# Designing a minibinder against a minor tail protein

How can one small protein complement a surface that is acidic in one place, basic in another and nonpolar in between? This site on a minor tail protein combines a helix bearing carboxylates, a leucine and an arginine with an extended stretch whose backbone offers hydrogen bonds. Burying charged or polar groups costs them their water, so a binder must supply partners in return.

Target sequence: MEGTSDAQTQLEKRGTRRHPLDEENLNSLEDDLEAALLQLARDPSLLFSGTVTRDADGAAISASVTWPDGVAGVYSGTASTEIPGAIDAYTVTRTGTPTVTFTQVAVTRNPAGHVTNRPPITVS

Starting binder, 66 residues: SKLKMGENIEVSKDKNGKDIYTATATVEVDGKTYSVSEIFDDEVPIDEQMEIIGDKGQALLKKLLN

A model of the two together, with the target as the first chain:
């Protein structure tokens, strides 16, 4: 057992990572991109750019979107009938060939109006 | 799409009749389902429970893609 900082360095080569340079590594990069896009689509308000259209209760029902890499898109929200000013469902697009659409189908709320079920975002 | 993640909170009673909340994030990768759960009492607001379990679900997804 090495009782010096070299033993810690050998065990903890923290700044050096080996990445396989094979087909699986390239495929995992595509999965990482999809996961990042899904994470961003979970809170589309962070993507809003330019004009945001709100209904009378303040719910954001449409907006231009810019993804962090500069790609344009469009947000469209469905206002809650249960909680004025809240959004129950939405779509956000990522322009491309083809354009990709991320869809949050309607959440479920408890009697106090808190979200208790959030279905998975679908990608189409 | 190969990846999905959703969240749910279920309320139930413990042996003393106190409300307990089981928050679950469900993650799907290539058709296989994984989950992470955490139990809360009423001292943690439901919106905060959803945020906590959502963060754990994202961490689980990231681990599965590693």
């Amino acid at each position: 057992m090495e009782g010096t900082s070299d033993a810690q360095t050998q065990l903890e080569k923290r700044g050096t990572r080996r990445h396989p340079l094979d087909e699986e590594n390239l495929n995992s990069l595509e999965d990482d991109l999809e996961a990042a896009l899904l994470q961003l689509a979970r809170d589309p308000s962070l993507l809003f750019s330019g004009t945001v259209t709100r209904d009378a209760d303040g719910a954001a029902i449409s907006a231009s979107v810019t993804w962090p890499d500069g790609v344009a898109g469009v947000y469209s929200g469905t206002a809650s009938t249960e909680i004025p000013g809240a959004i129950d469902a939405y779509t956000v697009t990522r322009t491309g060939t083809p354009t990709v659409t991320f869809t949050q189908v309607a959440v479920t709320r408890n009697p106090a109006g808190h979200v208790t079920n959030r279905p998975p975002i679908t990608v189409s | 799409s190969k990846l999905k993640m959703g969240e749910n909170i279920e309320v139930s009673k413990d042996k003393n009749g106190k409300d307990i909340y089981t928050a679950t994030a469900t993650v799907e990768v290539d058709g296989k389902t994984y989950s992470v759960s955490e139990i809360f009492d009423d001292e943690v607001p439901i919106d905060e429970q959803m945020e906590i379990i959502g963060d754990k679900g994202q961490a689980l997804l990231k681990k599965l893609l590693n």

Every structure and binding outcome here comes from computation, with no experiment behind it.

In the starting model, the binder's first strand runs along the target: L3 lies against the target helix, while E7, N8 and I9 meet target R118, N117 and T116. The binder's helix reaches from target H114 to D31. Each design is compared with the reference, the best design so far, and every replacement is in the binder.

## The strand pairing and its neighbours

What happens when N8E in the strand is combined with D47E in the helix?

Result: The design comes out behind in the prediction. Binder N8 hydrogen-bonds to target N117 and D47 to target H114. The longer glutamates lose both bonds, although E47 still rests against H114. Short polar side chains may suit these distances better.

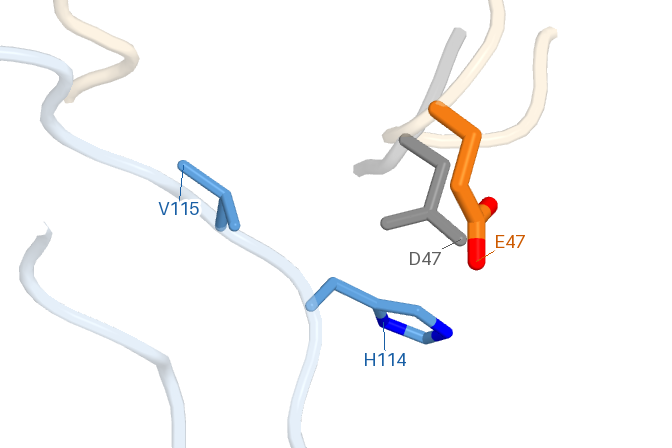
D47E beside target H114 and V115, with the old side chain gray, the new one orange and target residues blue, as in all the close-ups. The close-ups each come from a single predicted structure, whose polar contacts are dashed; the text goes by what most predictions agree on, which may be fewer bonds.

What about I9L in the strand with M50A in the helix?

Result: The pair is expected to hurt greatly, and no reliable pose emerges. In the reference, I9 pairs its backbone with target T116 and M50 covers target V115. Leucine favors strands less than isoleucine, and alanine covers little surface, so either could be responsible.

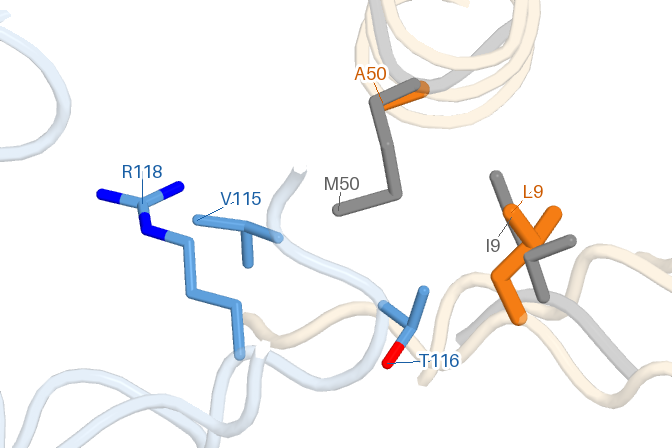
I9L and M50A with target V115, T116 and R118.

How do the adjacent strand replacements N8L and I9A fare?

Result: They are predicted to impair binding severely. Binder L8 touches target N117 but cannot make the side-chain hydrogen bond of N8. A9 keeps the backbone bond to target T116, and both A9 and M50 pack there. Keeping that pairing is apparently not enough.

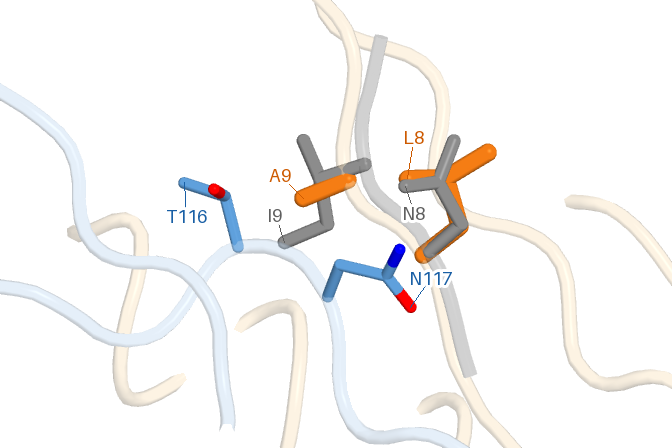
N8L and I9A with target T116 and N117.

What do two aromatic replacements in the strand, K4W and E7Y, achieve?

Result: This design falls far behind in the prediction. Binder W4 settles against target P120, which K4 only grazes. Y7 keeps the backbone pairing with target R118 and hydrogen-bonds to R42, but E7's salt bridges to both arginines are gone. Binder S1 also loses target E34 and V123. New hydrogen bonds elsewhere seem not to repay these losses.

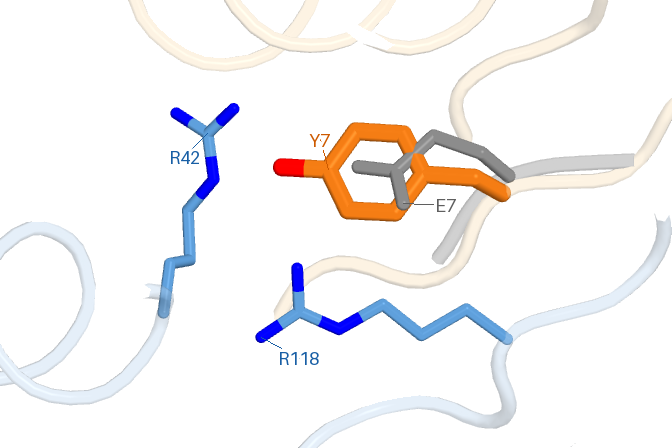
E7Y with target R42 and R118.

## The strand and the target helix

What follows from M5K in the strand and L65N at the end of the binder's helix?

Result: Predicted binding suffers greatly, and the binder cannot be placed with confidence. Two nonpolar side chains become polar: M5, which lies against target R42, and L65, against target D31. A lysine near R42 may be repelled, though its share of the loss is unknown.

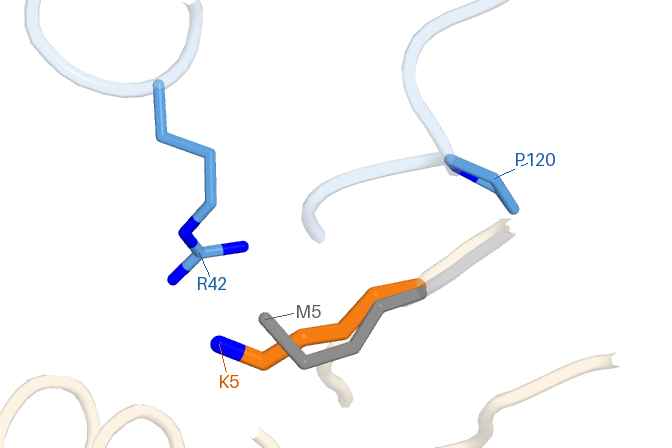
M5K with target R42 and P120, the variant overlaid on the reference pose.

How does the strand respond to K4L and G6F?

Result: The prediction puts this design far behind. Binder K4 and G6 hardly meet the target, whereas L4 packs against target P120 and F6 against P119 and P120. These added contacts do not explain the loss. Perhaps the strand needs the backbone freedom of glycine.

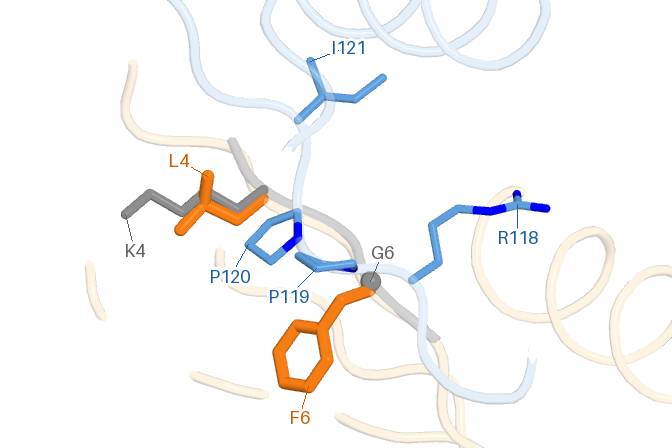
G6F and K4L with target R118, P119, P120 and I121.

What if the strand carries L3H and E7L?

Result: Binding is predicted to be much weaker. The pose shifts, and binder H3 touches target D31 in place of L3's contacts with E34, A35 and L38. L7 keeps the backbone bond to target R118 but has no charge for either arginine. Both changes plausibly contribute.

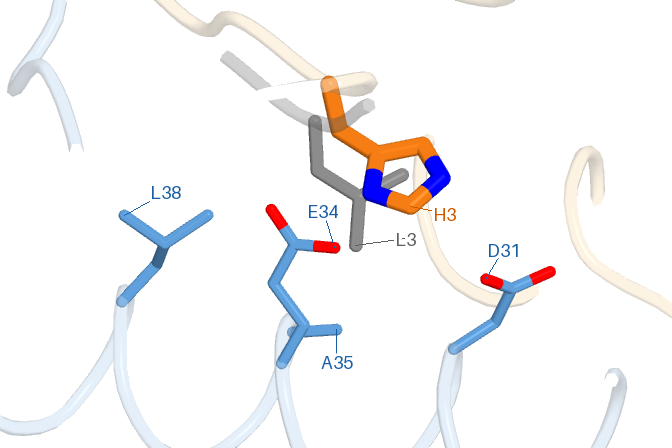
L3H with target D31, E34, A35 and L38.

And with L3R and E7Q at the same positions?

Result: These too are expected to hurt badly. Binder R3 gains a salt bridge to target D31 but gives up packing on A35 and L38. Q7 resembles glutamate in shape and hydrogen-bonds to target R42, yet forms neither salt bridge. One new ion pair appears a poor trade for two, plus the leucine's packing.

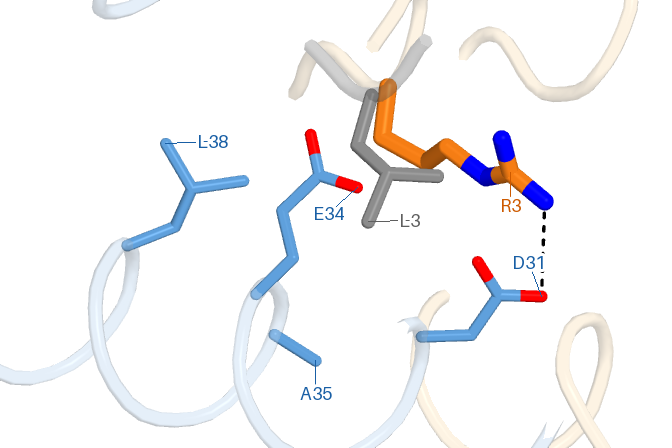
L3R with target D31, E34, A35 and L38.

## Both ends of the binder's helix

What do two methionines, E7M in the strand and I46M in the helix, bring?

Result: A large predicted loss follows, with no dependable pose. Methionine cannot reproduce E7's salt bridges to target R42 and R118. It is also more flexible than I46, which sits against target H114, so either site could be at fault.

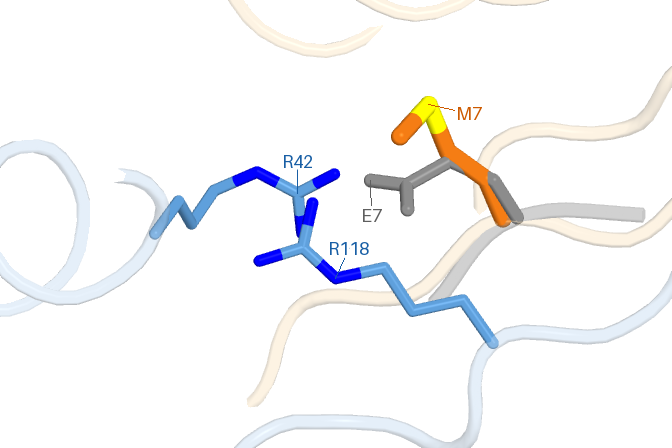
E7M with target R42 and R118.

How does N8Q fare together with L65R?

Result: The combination is predicted to impair binding greatly. Binder R65 extends L65's contact with target D31 into salt bridges with D31 and D32, plus packing on A35. However, Q8 loses the bond to target N117, and binder D47 loses its bond to target H114. Exposed salt bridges compete with water and may repay little.

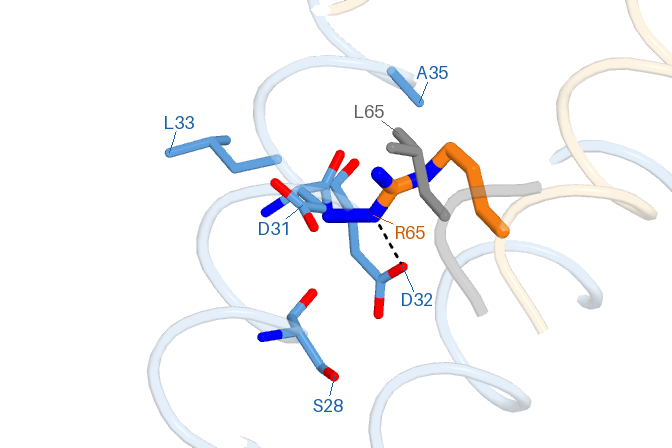
L65R with target S28, D31, D32, L33 and A35.

What comes of D30Y in a binder loop and K62F in the helix?

Result: This design comes out ahead in the prediction and becomes the reference. Neither original residue touches the target consistently. Now binder Y30 hydrogen-bonds to and packs against target D31, while F62 covers target A35 and Q39. Binder L3 also gains packing on target D31, and E7 on R118. The rings probably help by widening the interface while sparing its polar bonds, though their contributions cannot be separated.

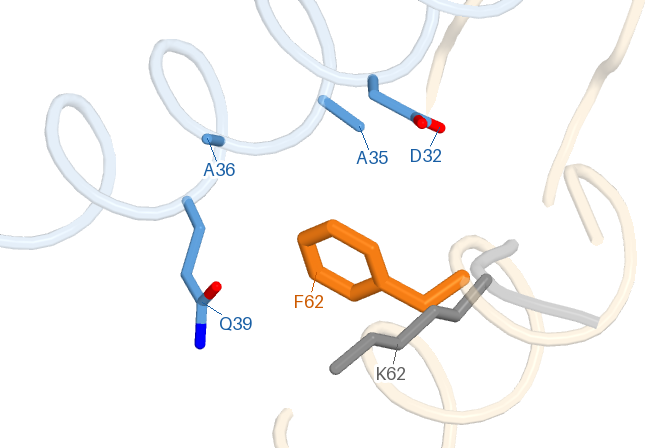
K62F with target D32, A35, A36 and Q39.

## The strand facing the target's arginines

With Y30 and F62 carried forward, what do E7L and M50L do?

Result: They are expected to hurt severely, and the model finds no trustworthy pose. Leucine removes E7's charge beside target R42 and R118, and offers a shorter, branched substitute for M50 on target V115. The lost salt bridges are a likely cause, but are not tested alone.

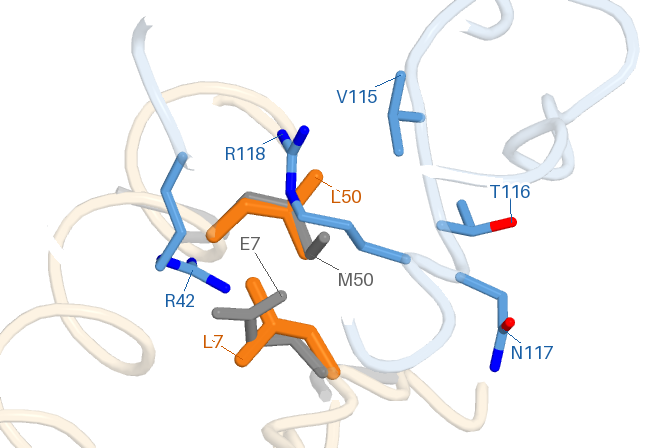
E7L and M50L with target R42, V115, T116, N117 and R118, the variant overlaid on the reference pose.

What about the charged pair M5R and E7D?

Result: The design lands far behind in the prediction, without a settled pose. Aspartate keeps E7's charge but is one carbon shorter, and may not span both target arginines. Binder R5 also puts a positive charge where M5 touches target R42, so length alone cannot be blamed.

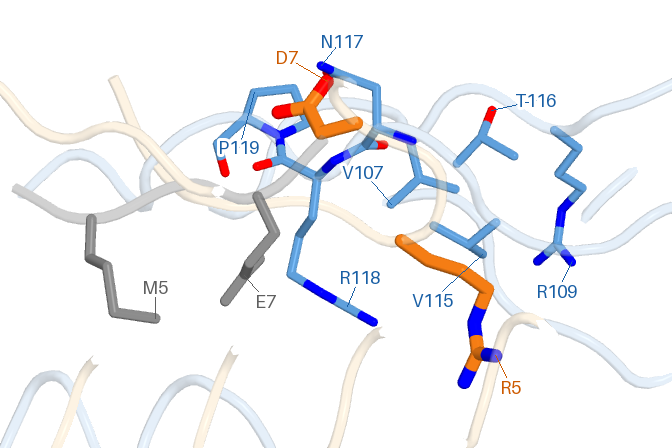
M5R and E7D with target V107, R109, V115, T116, N117, R118 and P119, the variant overlaid on the reference pose.

What is the effect of E7R with I46V?

Result: Predicted binding drops sharply, and the binder's position is uncertain. Valine trims the side chain that meets target H114. Charge reversal is probably the greater disturbance, since binder R7 would face target R42 and R118, the former partners of E7.

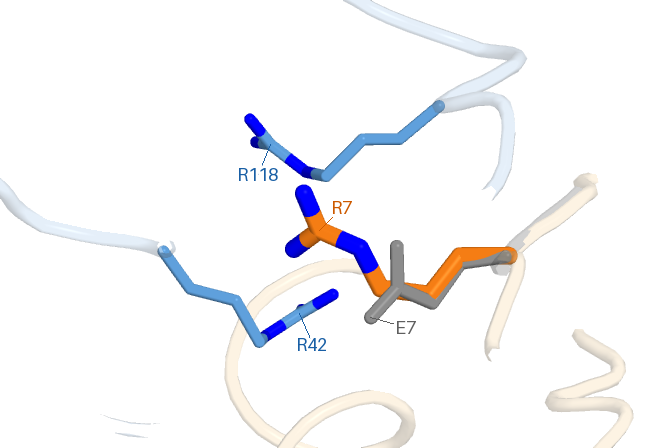
E7R with target R42 and R118, the variant overlaid on the reference pose.

How do L3W and E7K fare?

Result: The prediction places them far behind and yields no convincing complex. Lysine likewise brings positive charge to the target arginines. Tryptophan may also be too bulky where the reference's L3 fits against target D31, E34 and A35.

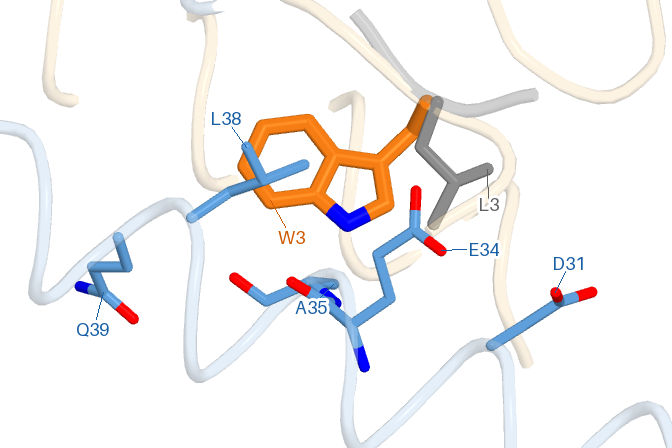
L3W with target D31, E34, A35, L38 and Q39, the variant overlaid on the reference pose.

## The amino terminus and the adjoining strand

What happens with S1D at the binder's tip and M5I in the strand?

Result: The pair is predicted to improve binding, and this design becomes the reference. Binder S1 hydrogen-bonds to target E34 and touches V123; D1 instead packs on T122 and bonds to the V123 backbone. I5 gives up M5's contact with target R42 and only brushes P119, P120 and I121. Meanwhile binder D55 gains a salt bridge to R42 and Q58 a bond to the target A35 backbone, although F62 leaves target Q39. Isoleucine may steady the strand and free R42 for D55, but neither replacement is tested alone.

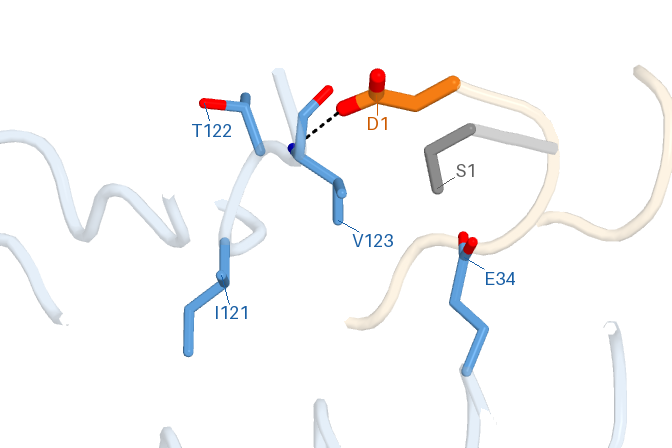
S1D with target E34, I121, T122 and V123.

With D1 and I5 also in place, what do G6N and M50R do?

Result: They are expected to hurt greatly, leaving no credible pose. Asparagine adds a side chain where G6 skims target R118 to P120. Arginine puts a charge where M50 covers target V115, a nonpolar surface that offers it no partner. Either could disrupt the fit.

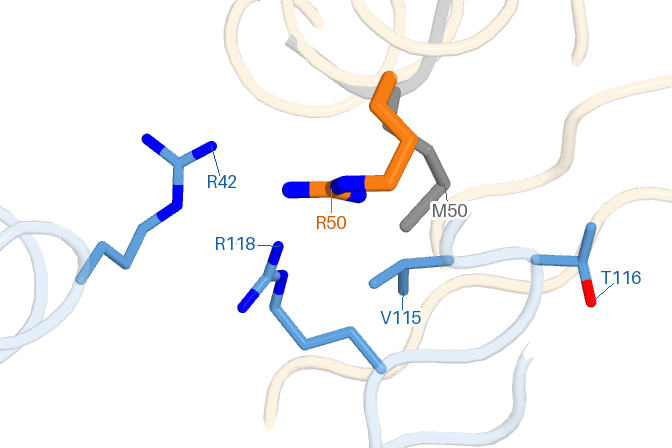
M50R with target R42, V115, T116 and R118, the variant overlaid on the reference pose.

How does the binder take D1H and I9Y?

Result: It comes out far behind in the prediction, and no pose can be trusted. Histidine replaces the carboxylate beside target T122 and V123, while tyrosine may crowd target T116, where I9 both pairs and packs. Without a pose, these remain conjectures.

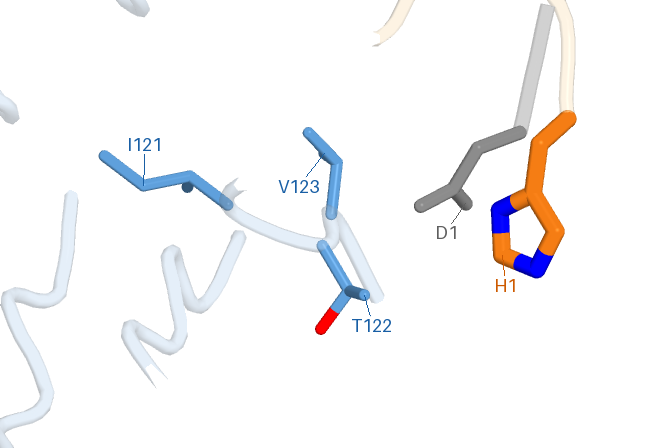
D1H with target I121, T122 and V123, the variant overlaid on the reference pose.

## What this target wants

The best design carries S1D, M5I, D30Y and K62F. It comes out far ahead of the start in the prediction, with a confidently modelled interface.

Final sequence: DKLKIGENIEVSKDKNGKDIYTATATVEVYGKTYSVSEIFDDEVPIDEQMEIIGDKGQALLFKLLN

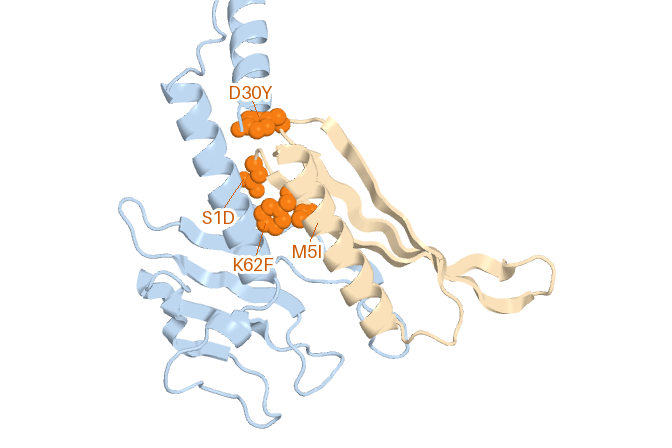
The whole final complex, with the target pale blue, the binder pale orange and the side chains that differ from the start as orange spheres.

The predictions favor a binder strand paired with target T116 and R118, with glutamate at position 7 bridging target R42 and R118. Every design that replaces E7 falls far behind, though each also carries a second replacement. Alongside it, they favor small G6, short polar N8 for target N117 and branched I9 for T116. Toward the tip, the favored design has nonpolar I5, K4 against target P120 and D1 beside T122 and V123.

Against the target helix, the predictions favor medium-sized nonpolar L3, L61 and L65, aromatic Y30 and F62, polar Q58, and acidic D55 for target R42. At target H114 and V115, they favor nonpolar I46 and M50 with the short carboxylate of D47.

They disfavor designs with positive charge at binder positions 5 or 7, a larger residue at 6, or a new salt bridge gained while established bonds are lost. Because all replacements come in pairs, these preferences are inferred, but both predicted gains add contacts while preserving the central strand's bonds.